The target is the rod shape-determining protein RodA from Eikenella corrodens.

Target sequence: MLIQEHQPTSACHIDHYQPGQIEIDGHTYRQAVLLDGGGGVQTVNLHSAAELQAADLALAAASRPEVILIGTGERQQFLHPRIAAAASGIGVECMHTAAAVRTYLLLQSEGRRIWAWLWP

Starting nanobody, numbered sequentially along the chain: DVQLVESGGGVVQPGGSLRLSCVASGYISSFHATGWYRQAPGKEREKVAHIYINGRTYYADSAKGRFTISRDESKNTVYLQMNSLRPEDTAAYYCRATDFYALTAYWGQGTLVTVSS

Predicted complex (target, then binder):
Amino acid sequence: MLIQEHQPTSACHIDHYQPGQIEIDGHTYRQAVLLDGGGGVQTVNLHSAAELQAADLALAAASRPEVILIGTGERQQFLHPRIAAAASGIGVECMHTAAAVRTYLLLQSEGRRIWAWLWP
Amino acid sequence: DVQLVESGGGVVQPGGSLRLSCVASGYISSFHATGWYRQAPGKEREKVAHIYINGRTYYADSAKGRFTISRDESKNTVYLQMNSLRPEDTAAYYCRATDFYALTAYWGQGTLVTVSS
Repeated sequence: MLIQEHQPTSACHIDHYQPGQIEIDGHTYRQAVLLDGGGGVQTVNLHSAAELQAADLALAAASRPEVILIGTGERQQFLHPRIAAAASGIGVECMHTAAAVRTYLLLQSEGRRIWAWLWP
Repeated sequence: DVQLVESGGGVVQPGGSLRLSCVASGYISSFHATGWYRQAPGKEREKVAHIYINGRTYYADSAKGRFTISRDESKNTVYLQMNSLRPEDTAAYYCRATDFYALTAYWGQGTLVTVSS
């Protein structure tokens, strides 16, 4: 039996983004963060999206988000297709972080559940 | 720049009601989300309710069934109707609005709500 998590107070609100800095729910982050769709924020010790591995994508997909969103920092980087394929049919959207934040905001307003890695 | 001015706070007995207003000045049309946070003494600021540009609403568990957020776009105003108030609702209430294009949020100065028996 699986107990489904509901976190109606846990939706992360991104307050500010500029290159090098993301503010979420009153906290400032100057390193990569993971927003896992359950409303929590975790810091990530990877220096760039290029360090993501197939296992990371598979783990994200196991949580069954509607989309996996990757903000690659100030400049757009591309994820190798083999790494993206590990998400097992869940769409992976990879873009520079300002665009990723705007995408997050739009999807959040639609009530979508989003798994997001964001490099400042 | 955008300014947010809250009003409607005050002292009320448990079970009472208050309606908070947040009037925006300046350029409201790009607000992606507008809503209310609160901070009780000695506690971290917490989400209460917000309304997205498309009309969808969000309520914290502590607010569901008792509070209603609404928006009057013609007056650049967001309201929080608070019913069945409890002593734990005592806090400073802050309006917050997110600017989608600037990727930033604006905050009001707050209005005090005191619920005392």

All structures and effects on binding described here are computed by a model, not measured.

The first mutant is R96G, in the binder's CDR3, where the arginine forms a salt bridge with target D15. This mutation is predicted to strongly disfavor binding. The model no longer finds a reliable placement for the nanobody. Glycine removes the charge and adds backbone flexibility, so the lost ion pair, a looser loop or both may be responsible. The starting design remains the current lead.

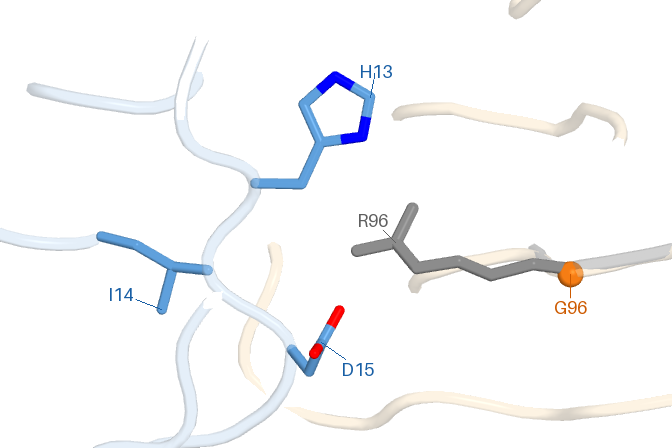
R96G laid onto the starting pose near target H13, I14 and D15, with the old side chain in gray, the new residue in orange and target residues in blue. Each close-up shows one of several predicted models, with close polar atoms joined by dashes; the text follows the consensus of the predictions, so the two can differ.

A105D changes a CDR3 alanine that rests against target D15 and shares a backbone-to-backbone hydrogen bond with it. Predicted affinity class for A105D: severely compromised. No dependable complex emerges. The likely difficulty is a carboxylate placed beside that of target D15, where repulsion and extra bulk could break the backbone pairing. A105 stays.

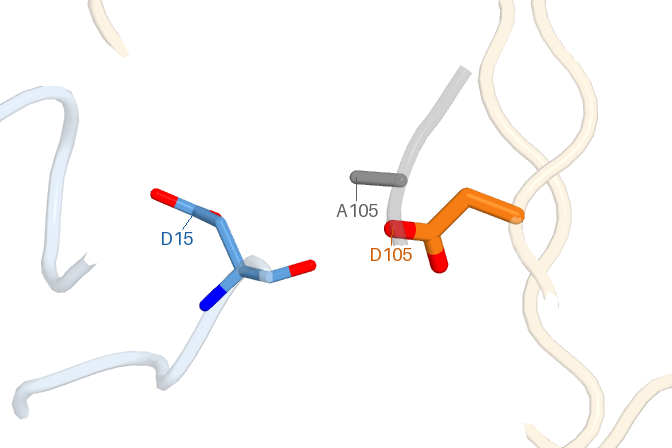
A105D shown with target D15.

N54F, in CDR2, replaces an asparagine that hydrogen-bonds to the backbone of target S109. One would expect this mutant to bind more weakly than the current lead. The phenylalanine only grazes target L106 and S109. Binder H32, in CDR1, gives up its contact with target L106 and settles against Q108 and S109, with a hydrogen bond to Q108. These gains apparently do not repay the losses, and N54 is kept.

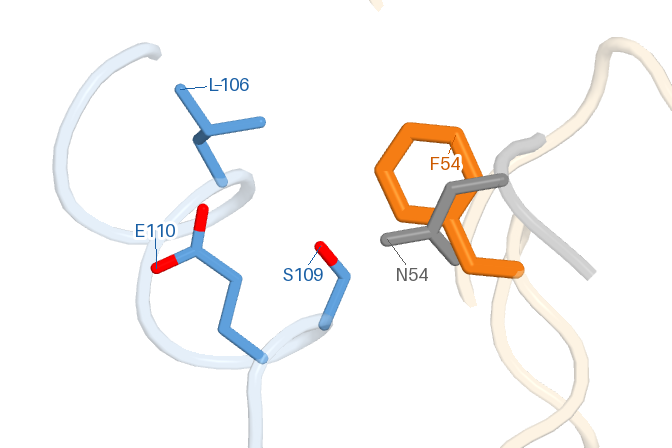
N54F with target L106, S109 and E110.

Y58V alters a CDR2 tyrosine that makes only glancing contact with target loop residues T9 and A11. Once Y58V is introduced, the nanobody is predicted to become a tighter binder. The valine has no persistent contact with the target, so the contacts do not explain the gain. Possibly a smaller side chain leaves the target loop more room. Y58V is carried forward in the current lead.

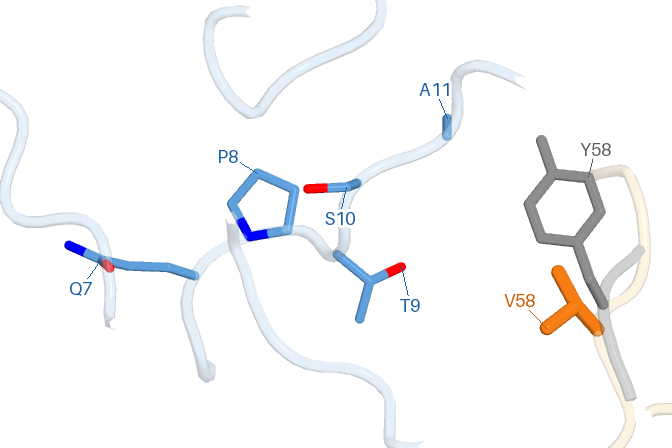
Y58V with the target segment from Q7 to A11.

F100L changes a CDR3 phenylalanine that lies against R102, L105 and L106 on a target helix. The mutant's affinity is estimated to be close to that of the current lead. Leucine covers the same residues, and its backbone makes a hydrogen bond to target R102. This patch seems to need hydrophobic bulk without requiring an aromatic ring. With no clear gain, F100 is retained.

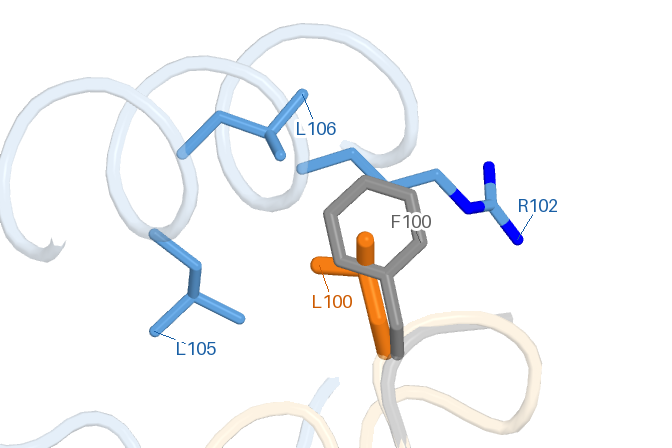
F100L with target R102, L105 and L106.

R96Y puts a tyrosine in CDR3. In the current lead, R96 leans on target H13, hydrogen-bonds to the backbone of I14 and pairs with the charge of D15. In the model, R96Y disfavors binding. Tyrosine keeps the contact with target H13 but makes neither polar interaction, which suggests that filling the space does not replace the charge and hydrogen-bond donors of arginine. The lead is unchanged.

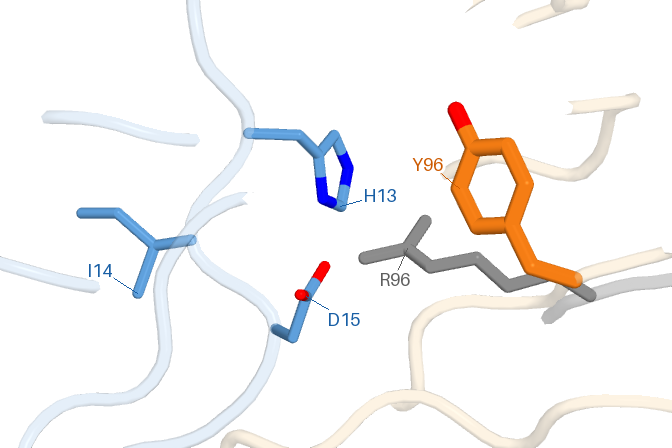
R96Y with target H13, I14 and D15.

L103F changes a CDR3 leucine nestled among target Y17, A98, V101 and R102, with its backbone hydrogen-bonded to target H16 and Y17. Computed affinity class for L103F: severely compromised. The model cannot place this mutant with confidence. The side chain sits where a target strand meets a helix, and a rigid phenyl ring is probably too large or the wrong shape for that space. The mutation is dropped.

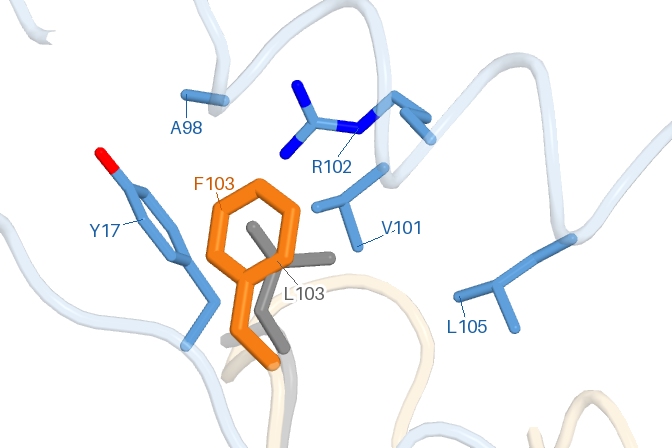
L103F with target Y17, A98, V101, R102 and L105.

R56S, in CDR2, replaces an arginine that hydrogen-bonds to the backbone of target Q108 and lies against E110. One would expect the R56S mutant to bind far more weakly than the current lead. It yields no trustworthy pose to inspect. Serine is presumably too short to reach the target backbone, and it brings no positive charge to the neighborhood of the glutamate. R56 stays.

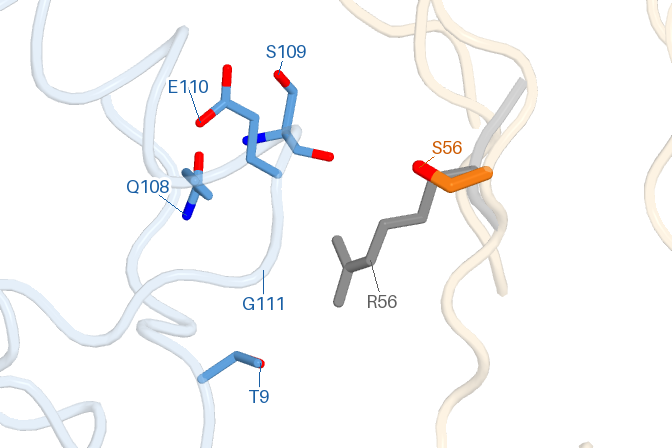
R56S laid onto the lead's pose, with target T9 and Q108 to G111.

H50R changes a CDR2 histidine that sits against target H13. With H50R in place, the nanobody is modelled as a weaker binder. The arginine still touches target H13, but the binder's framework suffers: Y37 loses its hydrogen bond to that histidine, and K47 no longer rests on it. Binder H32 also loses contact with target L106. A longer, charged side chain probably unsettles the group of residues around target H13, and H50 is kept.

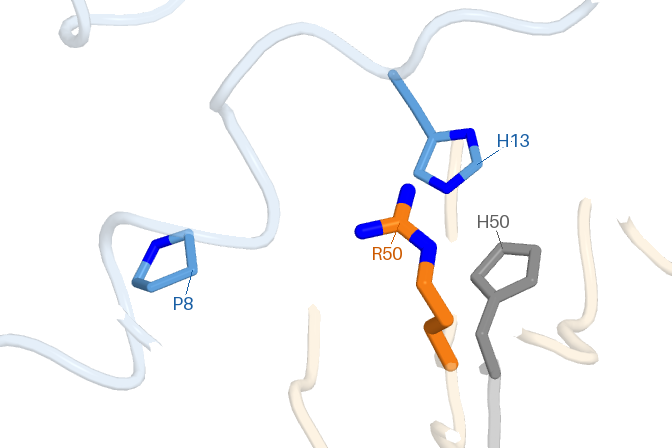
H50R with target P8 and H13.

R56D reverses the charge of the CDR2 arginine that reaches the backbone of target Q108 and touches E110. The mutant's affinity is estimated to be lower than that of the current lead. The nanobody adopts a different pose, in which the aspartate contacts and hydrogen-bonds to target H13. An acid likely suits the original site poorly, since it cannot donate to a backbone carbonyl and would repel target E110. The lead is unchanged.

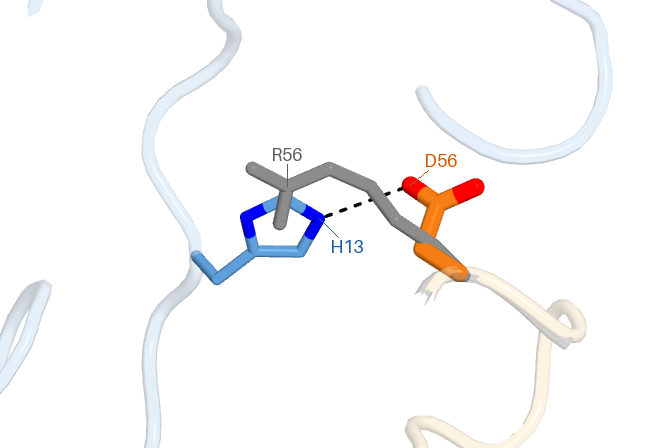
R56D with target H13, the earlier binder laid onto the mutant's pose.

R56Q places a neutral amide at the same CDR2 position, where arginine contacts target Q108 and E110. The mutation is predicted to strongly disfavor binding, and the model settles on no convincing complex. Glutamine can donate hydrogen bonds, but it is shorter than arginine and uncharged. Taken with serine and aspartate, this suggests that the site depends on reach, positive charge or both. R56 is retained.

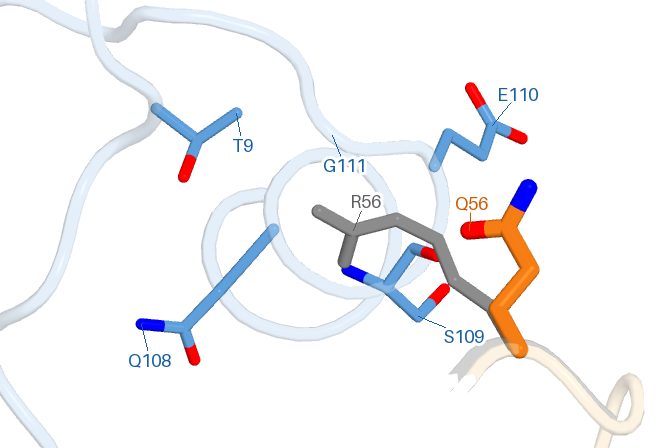
R56Q laid onto the lead's pose, with target T9 and Q108 to G111.

L103I swaps in an isomer of the CDR3 leucine, which touches target Y17, A98, V101 and R102 and bonds through its backbone to H16 and Y17. Predicted affinity class for L103I: improved. Isoleucine has the same partners and hydrogen bonds, so these alone do not account for the gain. Branching at the beta carbon may fit the hollow more closely, or favor the extended backbone that pairs with the target strand. L103I joins Y58V in the current lead.

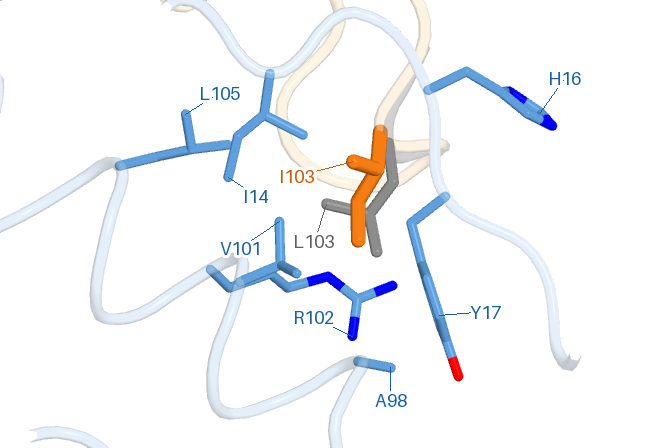
L103I with target residues including H16, Y17, A98, V101 and R102.

Y52S changes a CDR2 tyrosine that lies across target Q108 and S109, at the end of the helix. One would expect this mutant to bind much more weakly than the current lead. No reliable binding mode is found. Serine keeps a hydroxyl but has none of the ring's broad surface, which probably helps seat CDR2 on the helix. Y52 stays.

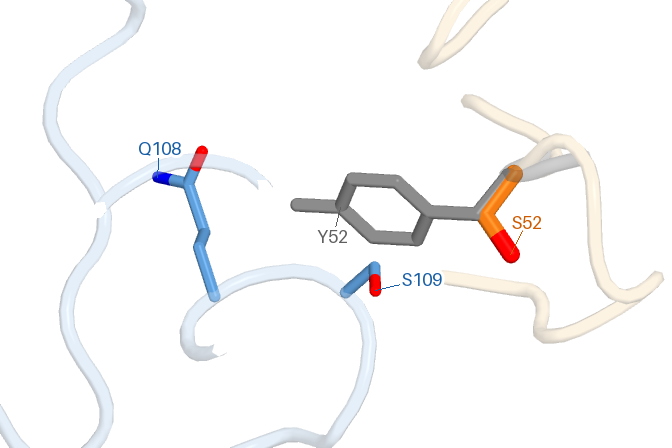
Y52S laid onto the lead's pose, with target Q108 and S109.

I103P alters the CDR3 residue whose backbone bonds to target H16 and Y17 while its side chain sits among Y17, A98, V101 and R102. Once I103P is introduced, the nanobody is predicted to become a far weaker binder. Its position on the target is left uncertain. Proline has no amide hydrogen to donate and restricts the backbone's angles, so it likely disrupts pairing with the target strand. The lead keeps I103.

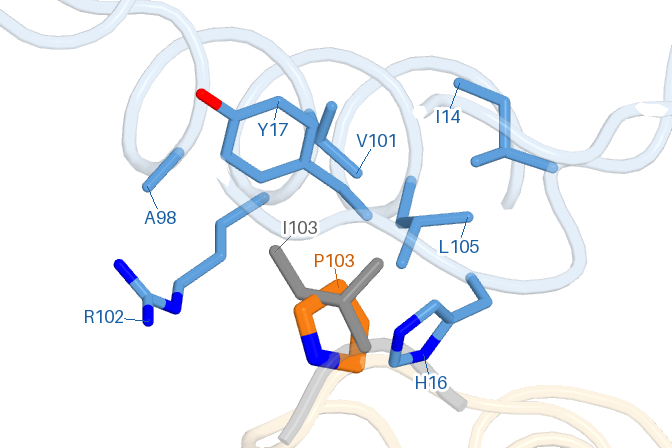
I103P with target residues including H16, Y17, A98, V101 and R102.

T98M, in CDR3, replaces a threonine that just brushes target I14. The mutant's affinity is estimated to be much higher than that of the current lead. Methionine reaches target I14, D15 and L105, but touches each so lightly that the contacts hardly explain a gain this large. Its flexible, nonpolar side chain may occupy a gap between the target's strand and helix, or help CDR3 hold its bound shape. T98M is carried forward with Y58V and L103I.

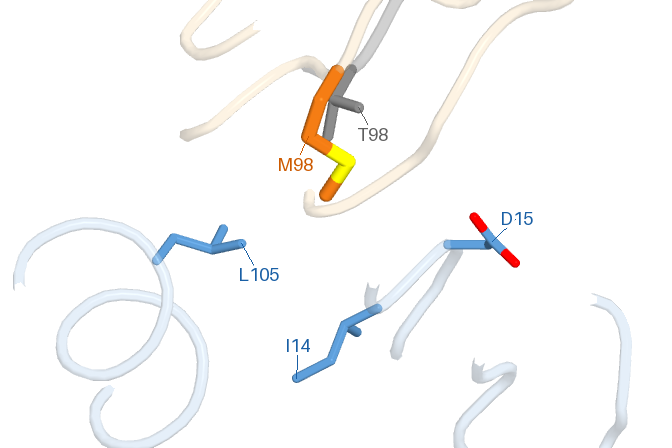
T98M with target I14, D15 and L105.

Y52F removes the hydroxyl from the CDR2 tyrosine that covers target Q108 and S109. The mutation is predicted to have a neutral influence on binding. Phenylalanine rests on the same residues. Set beside Y52S, this points to the ring as the useful part of the side chain, with the hydroxyl adding little. The current lead keeps Y52.

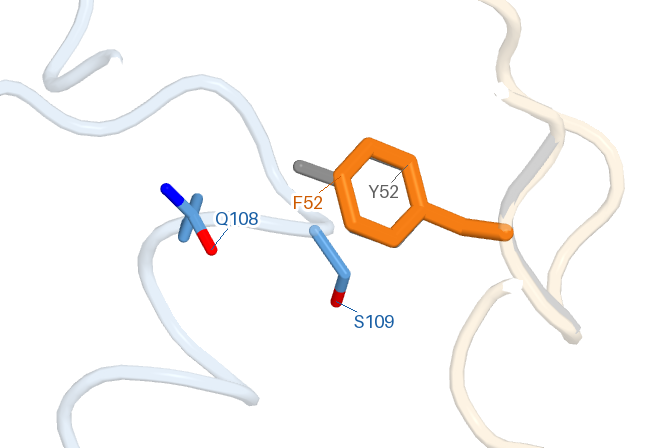
Y52F with target Q108 and S109.

Y52T puts a small, branched side chain in place of that same ring over target Q108 and S109. Modelled affinity class for Y52T: severely compromised. Threonine touches only target S109, and the pose shifts. Binder H32 and H50 gain hydrogen bonds to that serine, while framework K47 loses its hydrogen bond to the backbone of target A11, its contact with H13 and its salt bridge with D25. The ring thus appears to help set the orientation of the whole nanobody. The mutation is not kept.

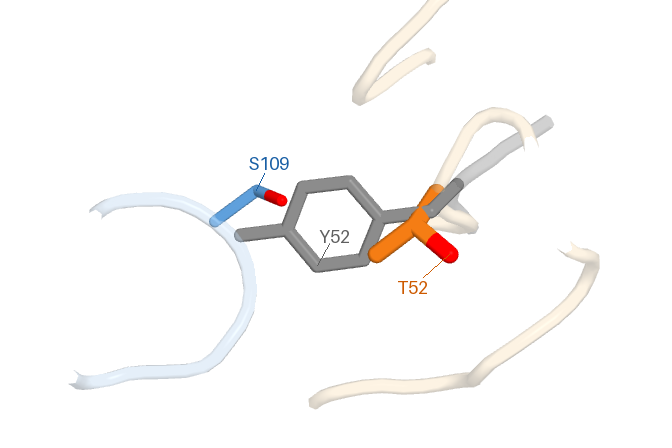
Y52T with target S109, the earlier binder laid onto the mutant's pose.

R96F replaces the CDR3 arginine that engages target H13, the backbone of I14 and the carboxylate of D15. In the model, R96F strongly disfavors binding. Phenylalanine makes no lasting contact with the target, and binder Y37 loses both its hydrogen bond and its packing with target H13. Glycine, tyrosine and phenylalanine all fall short here, consistent with a need for arginine's polar interactions. R96 stays.

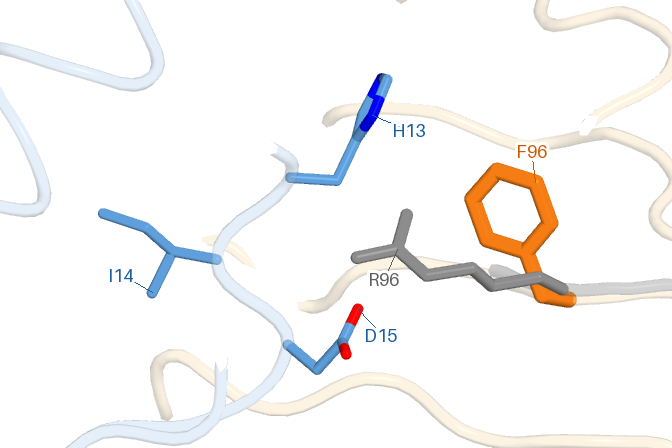
R96F with target H13, I14 and D15.

I103F changes the CDR3 isoleucine that contacts target Y17, A98, V101 and R102 and makes backbone hydrogen bonds to H16 and Y17. One would expect this mutant to bind far more weakly than the current lead. Phenylalanine retains all of those interactions, and binder R56 even adds a hydrogen bond to the backbone of target S109, so the contacts do not explain the loss. As with L103F, the ring may crowd a space better suited to an aliphatic side chain. I103 is retained.

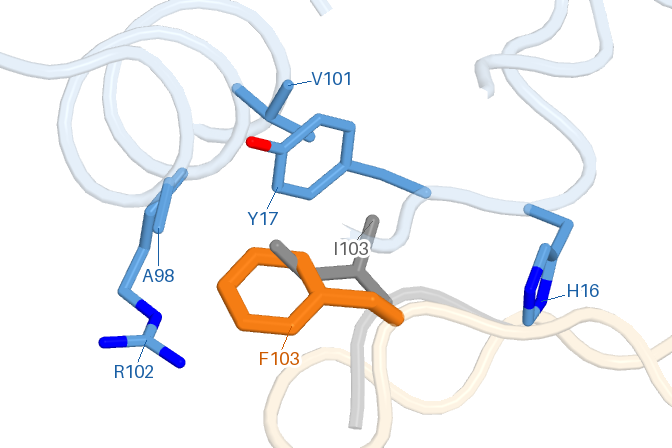
I103F with target H16, Y17, A98, V101 and R102.

The best design overall carries Y58V, T98M and L103I. It is predicted to bind far better than the starting nanobody, and its interface is modelled with confidence.

Final sequence: DVQLVESGGGVVQPGGSLRLSCVASGYISSFHATGWYRQAPGKEREKVAHIYINGRTVYADSAKGRFTISRDESKNTVYLQMNSLRPEDTAAYYCRAMDFYAITAYWGQGTLVTVSS

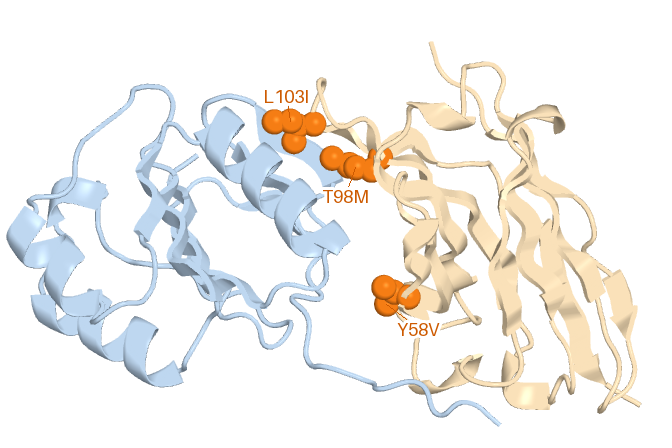
The whole final complex, with the target in pale blue, the binder in pale orange and the side chains of V58, M98 and I103 as orange spheres.

Against this target, the predictions favor a CDR3 that pairs with the strand from D15 to Y17 and covers the neighboring helix. Binder position 96 does best as arginine, opposite target D15, and position 105 as a small, uncharged alanine rather than an acid. Position 103 calls for a branched aliphatic residue with a backbone free to hydrogen-bond: isoleucine is preferred to leucine, while phenylalanine and proline are strongly disfavored. Position 100 accepts either phenylalanine or leucine.

In CDR2, the predictions favor an aromatic ring at position 52 over target Q108 and S109, with asparagine at 54 and arginine at 56 bonding to the backbone at the end of that helix. Small side chains at 52, phenylalanine at 54, and shorter neutral or acidic residues at 56 are best avoided. So is arginine at 50, which appears to disturb the way binder Y37, K47 and H50 surround target H13.

At the margins of the interface, the predictions favor methionine over threonine at binder position 98 and valine over tyrosine at 58, although neither makes firm contact with the target. Overall, they favor preserving the salt bridge, the backbone hydrogen bonds and the ring at 52, while tuning side-chain size and shape at 58, 98 and 103.